A lone tyrosine, the only one in the chain, sits at the end of a helix in the target, an ANTAR domain-containing protein from unclassified Nocardioides. Nonpolar side chains lie nearby, bordered by polar and charged ones. The binder is a helical miniprotein of 86 residues. All structures and binding effects here are computed, and only experiment could confirm them.

Target sequence: MTTQQRSTTVAPGGSAAVLADLAHAQQRIAQLTEALDTRGVIGRAQGIIMERYEVDEGQALEVLKRVSSQSDIPLRDIAAHLVETRRLPK

Starting binder: MKKSKKKRKRIIELLIIILILLEIIAKTKDPKRKAKALKEFLREVRKYKKAADNSREVEKFYKILKHVYKRNNGEPVKQALKILKS

Co-folded model of the target and the binder:
């Protein structure tokens, strides 16, 4: 039986390594899902700006990016606020 | 939701709308659309001042507008600053 002395490095039986790999994969899936959701909400915010202010897709995105820079609010949060406020009246 | 948190969310929503309108004014070349966007912009600034009925939130917004003013030096920003001071 071999004893490992490293506290930060673990190469025990397969169960610990498999659980770590699973946790990493689950975290990766969550990150990708969040990224897809973020892209979706930004697209919806662009659509609202395009329709209401008669600008094209690129101009709408530029507006959102500039507002994000000026306010120091993340782009996804700006988009979420816009989508929320523009949907509610109906 | 607590009164102060709901008020802060409202203020942030108004800030976002105001900054979007400011960018639309800058990008719009049609005088009629520009005038409409300007009118809407000033209306939202007045809503912001009313919602932010204390000097701390108004001061934060004032600082943002001053930074934008230095960069763009526009009449809409001058008018907004007058409303916030009043």
């Amino acid at each position: 039986m071999t004893t490992q002395q490293r506290s930060t490095t673990v190469a025990p039986g397969g169960s610990a390594a498999v659980l770590a790999d699973l946790a990493h994969a689950q975290q990766r899936i969550a990150q990708l899902t969040e990224a897809l959701d973020t892209r979706g909400v930004i697209g919806r915010a662009q659509g609202i700006i395009m329709e209401r202010y008669e600008v094209d897709e690129g101009q709408a995105l530029e507006v959102l990016k500039r507002v994000s820079s000026q306010s120091d609010i993340p782009l996804r949060d700006i988009a979420a606020h816009l989508v929320e406020t523009r949907r509610l009246p109906k | 939701m607590k009164k102060s948190k709901k008020k802060r969310k409202r203020i942030i929503e108004l800030l976002i709308i105001i900054l979007i309108l400011l960018e639309i004014i800058a990008k719009t070349k049609d005088p009629k659309r520009k005038a409409k966007a300007l009118k809407e912009f000033l209306r939202e600034v007045r809503k912001y001042k009313k919602a932010a009925d204390n000097s701390r939130e108004v001061e934060k917004f004032y600082k943002i507008l001053k930074h934008v003013y230095k960069r763009n030096n526009g009449e809409p920003v001058k008018q907004a600053l007058k409303i916030l001071k009043s």

The binder's first helix supplies most of the contact, laying Ile16, Leu19, Ile20, Leu21 and Ile24 across a target surface that includes Tyr53, Val63, Val67 and Ile78. Each variant is compared with the template, the best design so far, which is initially this one.

The first variant combines E13N, I24R, R33A and I64L, and it is far inferior by the score. In the template, binder Glu13 rests on target His81 and Thr85, Ile24 meets Tyr53, Arg33 forms a salt bridge with Glu54, and Ile64 grazes Gln70. The variant cannot be placed reliably, so its contacts are unknown. A charge at nonpolar position 24 is a plausible liability, but the four swaps cannot be separated.

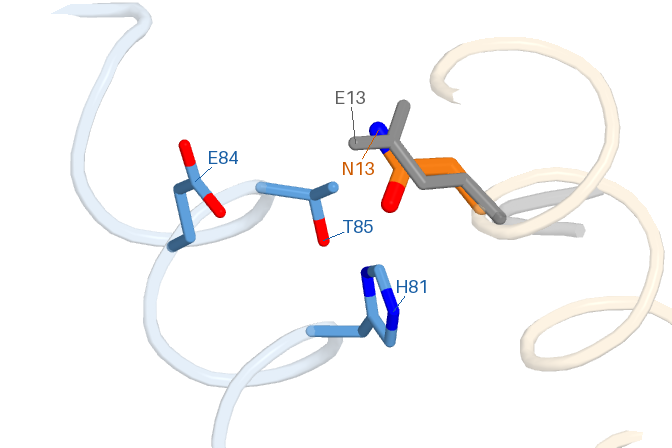
E13N on the template's pose near target His81, Glu84 and Thr85, with the old side chain gray, the new one orange and target residues blue. In every panel, a dashed line is a polar contact in that particular model; the text counts only contacts that most of the models share.

I20D, made alone, is also greatly inferior. Binder Ile20 lies midway along the first helix against target Val63 and Leu82, and with aspartate there no dependable pose emerges. The likely cost is that of stripping water from a carboxylate and offering it only hydrocarbon in return.

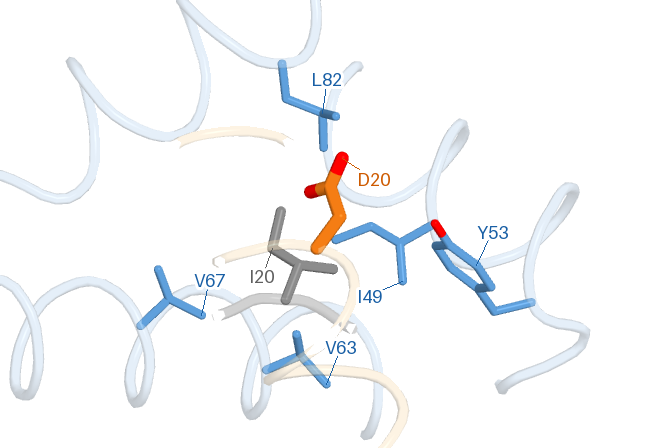
I20D on the template's pose among target Ile49, Tyr53, Val63, Val67 and Leu82.

With E23D, the variant is inferior by a wide margin. One turn further along, binder Glu23 leans on target Val63 and Arg66 and hydrogen-bonds to Gln70. Aspartate keeps the charge but is one carbon shorter, and the binding mode becomes uncertain. It may hold that charge too near the nonpolar surface, and it is also a poorer helix former.

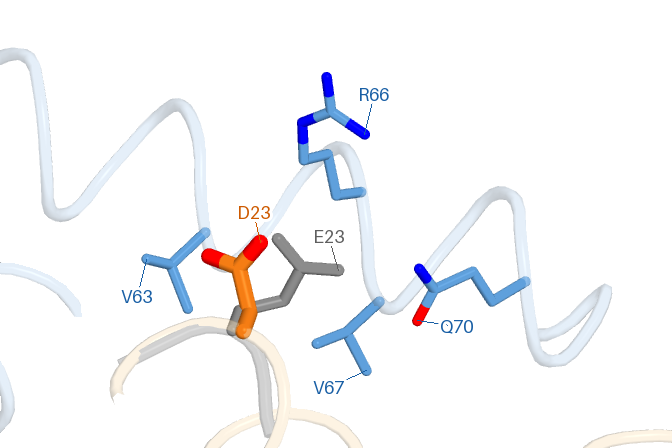
E23D on the template's pose beside target Val63, Arg66, Val67 and Gln70.

The score marks V68A as much inferior. Valine at this position in the binder's third helix touches target Gln70. Alanine makes no lasting contact and the binder shifts on the target, which suggests that bulk here helps to seat it.

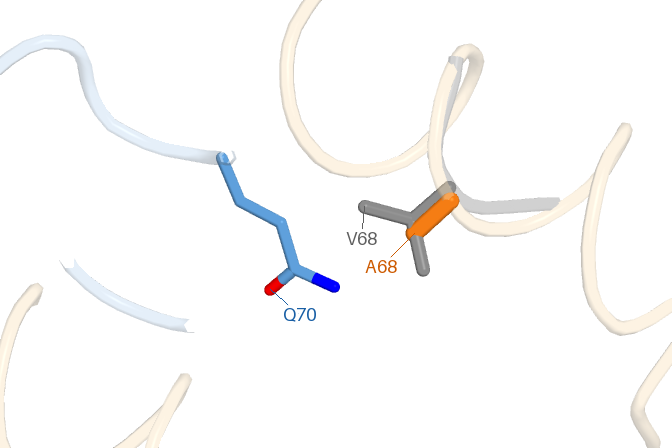
V68A near target Gln70.

L19Q, K27N, E40Q and V68L together give a far inferior variant. In the template, binder Leu19 covers target Val67 and Ser71, Lys27 pairs with Glu62, Glu40 pairs with Arg52, and Val68 meets Gln70. The swaps make one nonpolar contact residue polar and neutralize two charged ones. With no trustworthy pose, the loss cannot be assigned among the four.

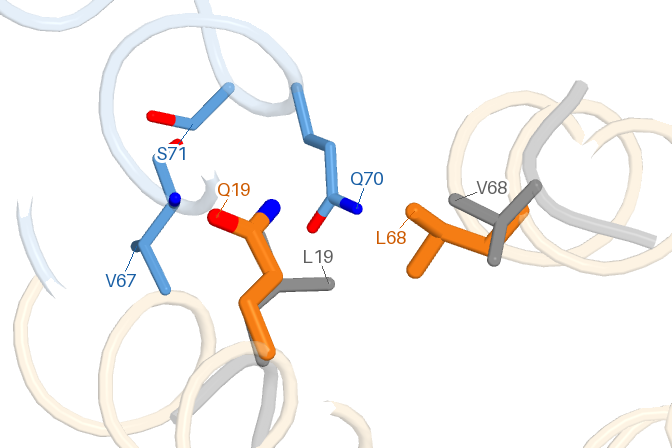
L19Q and V68L on the template's pose near target Val67, Gln70 and Ser71.

R33I is superior by the score and becomes the template. Arg33, in the binder's second helix, gives up its salt bridge with target Glu54, and isoleucine instead lies against both Glu54 and Tyr53. Elsewhere, binder Glu40 gains a hydrogen bond to Tyr53 and Lys27 loses its unfavorable closeness to target Arg66, although binder Asp30 now sits near the like charge of Glu54. An exposed ion pair competes with water and is often worth little, so covering the aromatic ring may be the better bargain.

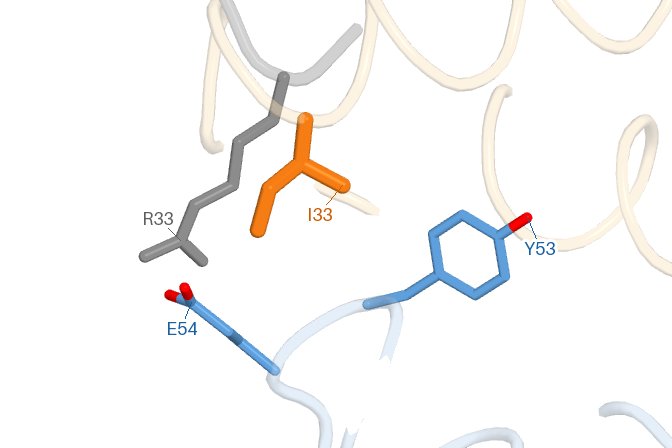
R33I beside target Tyr53 and Glu54.

The combination of L19H, I20G, D30R and I64S proves greatly inferior. In the binder's loop, arginine could in principle turn the repulsion between Asp30 and target Glu54 into attraction, and Ile64 has only a faint contact to lose. However, Leu19 and Ile20 both cover target Val67, and glycine removes a side chain while loosening the helix. Those losses probably dominate, though no reliable pose is available to show it.

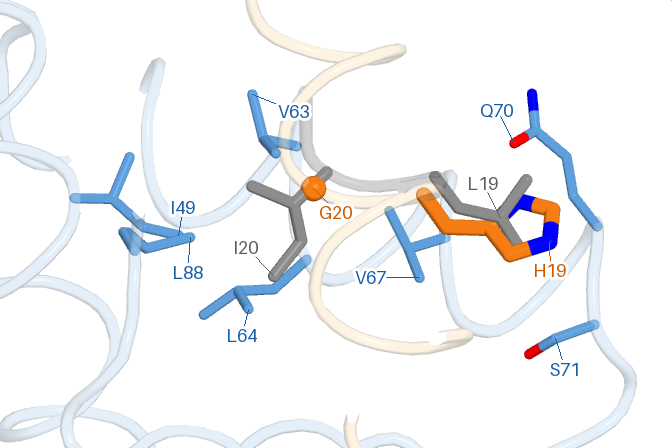
L19H and I20G on the template's pose near target Ile49, Val63, Leu64, Val67, Gln70, Ser71 and Leu88.

A variant carrying E23A, K27V, A37M and V68I is superior, and all four swaps pass into the template. Binder Ala23 keeps contact with target Val63 and Arg66 without the hydrogen bond to Gln70. Val27 forgoes the salt bridge to Glu62, stays on Val63 and forms a backbone hydrogen bond with Gln59. Met37 reaches Tyr53, which alanine scarcely touched, and Ile68 maintains the contact with Gln70.

Elsewhere, binder Glu13 pairs with target Arg87 and Ile20 meets Leu88, while binder Lys9 loses its bridge to Glu84. No single swap can take the credit, but the set suggests that nonpolar contact suits this surface. It also shows that position 23 can do without a carboxylate, so the trouble with aspartate is unlikely to be just a missing hydrogen bond.

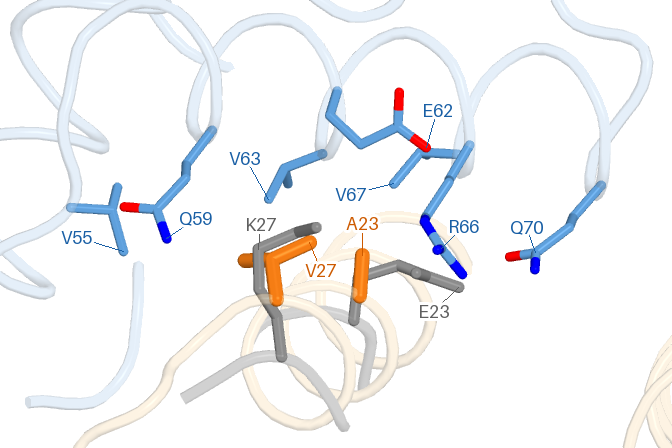
K27V and E23A near target Val55, Gln59, Glu62, Val63, Arg66, Val67 and Gln70.

L19F, L21N, I24L and I64M leave the design far inferior by the score. Binder Phe19 and Leu24 retain their predecessors' partners, and Met64 reaches target Ser71. The clearest local loss is at position 21, where leucine spans target Tyr53 and Pro89 but asparagine only brushes the ring. The links from binder Glu13 to Arg87 and from Val27 to Gln59 also disappear. Uncovering the tyrosine is a reasonable suspect, although the other swaps may contribute.

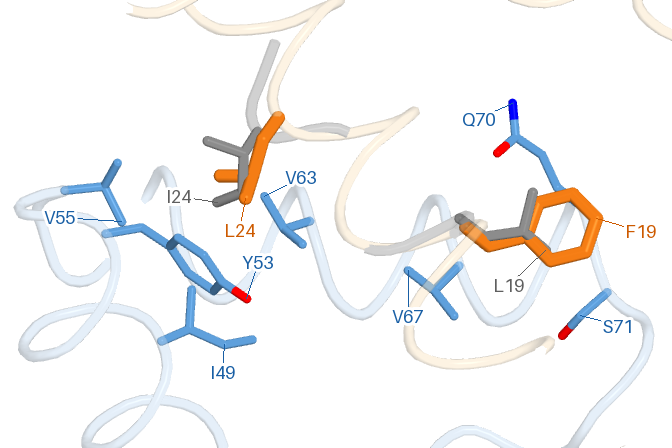
L19F and I24L near target Ile49, Tyr53, Val55, Val63, Val67, Gln70 and Ser71.

The set E13L, L19Q, V27I and E40L is inferior to the template. Binder Leu13 trades target His81 and the Arg87 salt bridge for contact with Thr85. Gln19 keeps Val67 but loses Gln70 and Ser71. Ile27 moves off Val63 to touch Gln59, Glu62 and Arg66, without the backbone hydrogen bond, and Leu40 adds Lys90 to its Pro89 contact. Binder Ile20 and Leu21 also lose target Leu88 and Pro89, respectively. The added hydrocarbon, much of it facing polar residues, apparently fails to compensate.

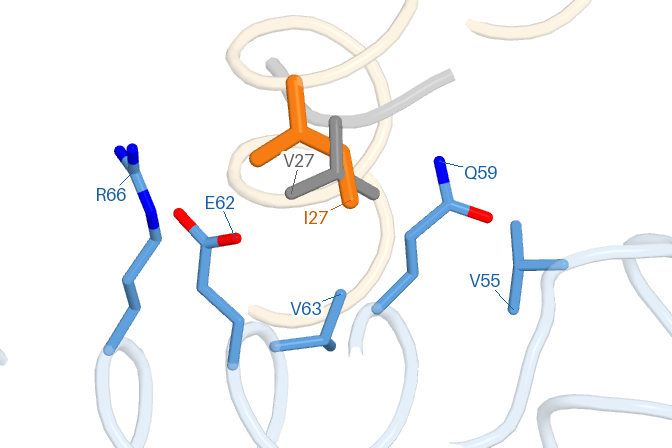
V27I beside target Val55, Gln59, Glu62, Arg66 and Val63.

I64R is about level with the template by the score and is not kept. Where isoleucine in the binder's third helix merely skims target Gln70, arginine hydrogen-bonds to the backbone of Gln70 and Ser71 and forms a salt bridge with Asp72. Binder Lys36 meanwhile loses packing against target Lys90. The new polar bonds may do little more than repay the cost of displacing water.

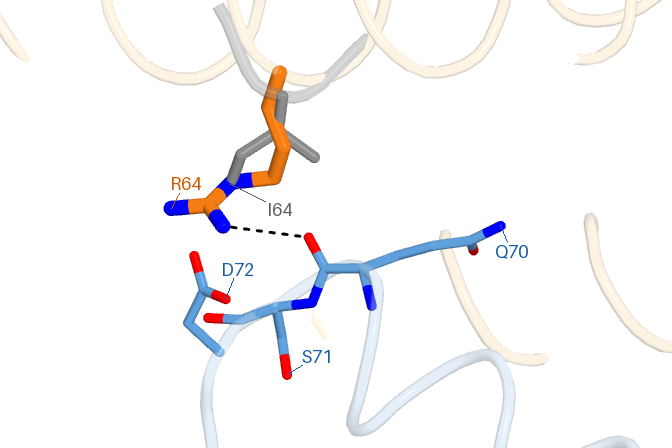
I64R beside target Gln70, Ser71 and Asp72.

Far inferior is the result for E13A, L19Y, I20T and A23R, which yield no credible pose. Binder position 13 loses the charge that pairs with target Arg87, and hydroxyl groups arrive at 19 and 20, both neighbors of target Val67. Arginine at 23 would also face the like charge of target Arg66. Any of these could be costly.

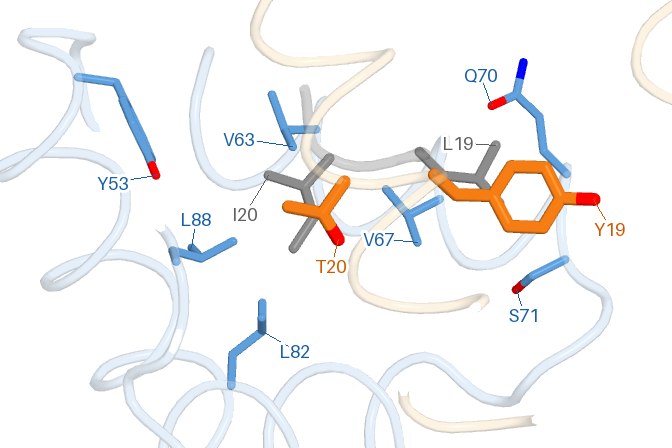
I20T and L19Y on the template's pose near target Tyr53, Val63, Val67, Gln70, Ser71, Leu82 and Leu88.

K9E leaves the score essentially unchanged and is not adopted. Early in the binder's first helix, Lys9 no longer has a regular target partner in this template, and glutamate finds none either. That probably explains why reversing the charge matters so little.

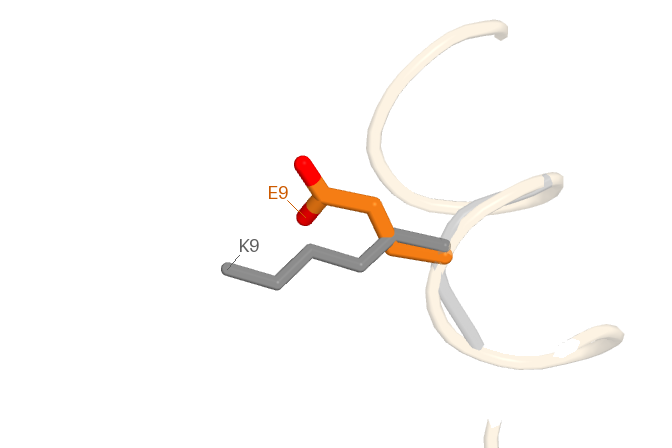
K9E, with no target residue close enough to be drawn.

With I16V, L19V, I20L and K36H, the variant is greatly inferior and its placement is unresolved. In the template, binder Ile16 fits against target Ile73, Ile78 and His81, Leu19 and Ile20 share Val67, and Lys36 hydrogen-bonds to the backbone of Lys90. The three swaps in the first helix all preserve nonpolar character, so size and branching may matter too, although K36H could share the blame.

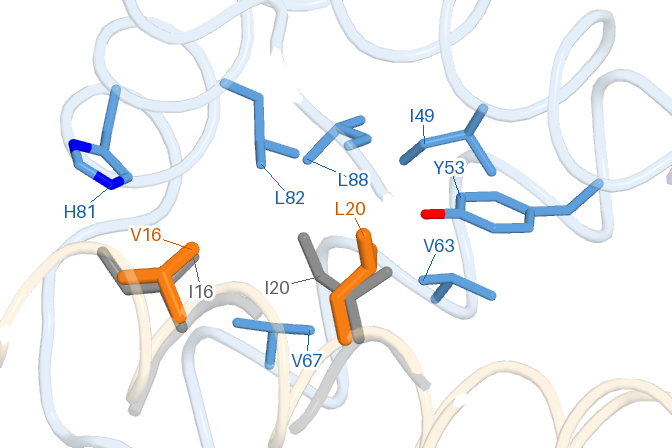
I20L and I16V on the template's pose near target Ile49, Tyr53, Val63, Val67, His81, Leu82 and Leu88.

E13D, L19V, I24V and I64R are jointly much inferior by the score. Binder Asp13 hydrogen-bonds to target His81 but lacks the Arg87 bridge, Val19 retains only Val67, and Val24 still touches Tyr53 and Val63. Arg64 rests on Ser71 without its earlier polar bonds, and binder Ile16 loses target Ile78. Since I64R alone is neutral, the three shortened side chains are the likelier cause.

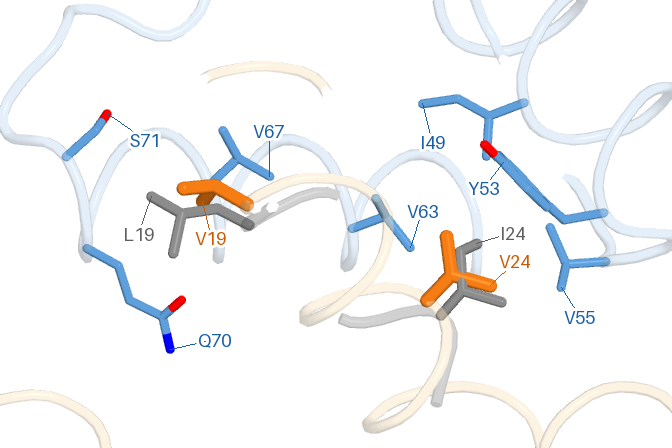
I24V and L19V near target Ile49, Tyr53, Val55, Val63, Val67, Gln70 and Ser71.

A51V is neither superior nor inferior to any clear degree, and the template stands. This position in the binder's second helix makes no consistent target contact with either side chain.

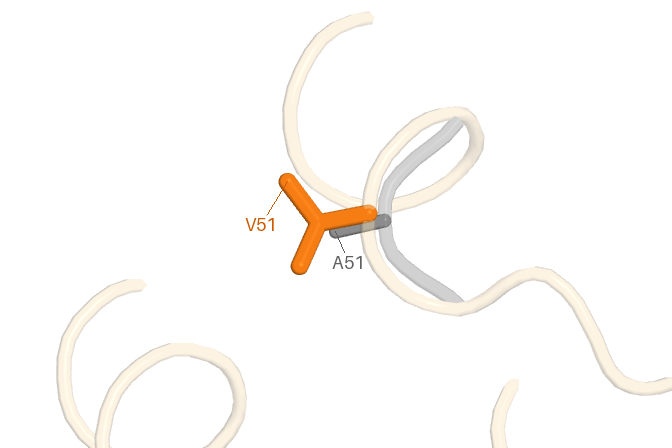
A51V, with no target residue near enough to be shown.

The best design overall carries E23A, K27V, R33I, A37M and V68I. It is superior to the start by the score, and its interface is predicted with confidence.

Final binder: MKKSKKKRKRIIELLIIILILLAIIAVTKDPKIKAKMLKEFLREVRKYKKAADNSREVEKFYKILKHIYKRNNGEPVKQALKILKS

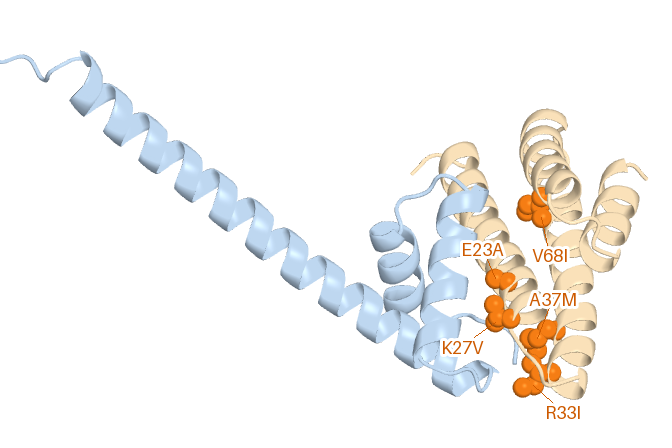
The final complex, with the target pale blue, the binder pale orange and side chains that differ from the start as orange spheres.

For this target, the predictions favor a continuous nonpolar helix face. Binder Ile16 meets target Ile73, Ile78 and His81, Leu19 and Ile20 cover Val67, and Leu21 and Ile24 lie on Tyr53. Around that tyrosine they favor isoleucine at 33 over a charged partner for Glu54. As a group, they also favor methionine at 37, compact Ala23 and Val27 over target Val63, and isoleucine at 68 against Gln70. Glu13 and Lys36 provide polar links to target Arg87 and Lys90, though neither is tested alone.

The clearest things to avoid are aspartate at binder positions 20 or 23 and alanine at 68. Evidence from combined swaps also argues against making the first helix's nonpolar residues shorter or more polar. The swaps tested alone at 9, 51 and 64 bring no predicted gain in binding, even where they add polar bonds.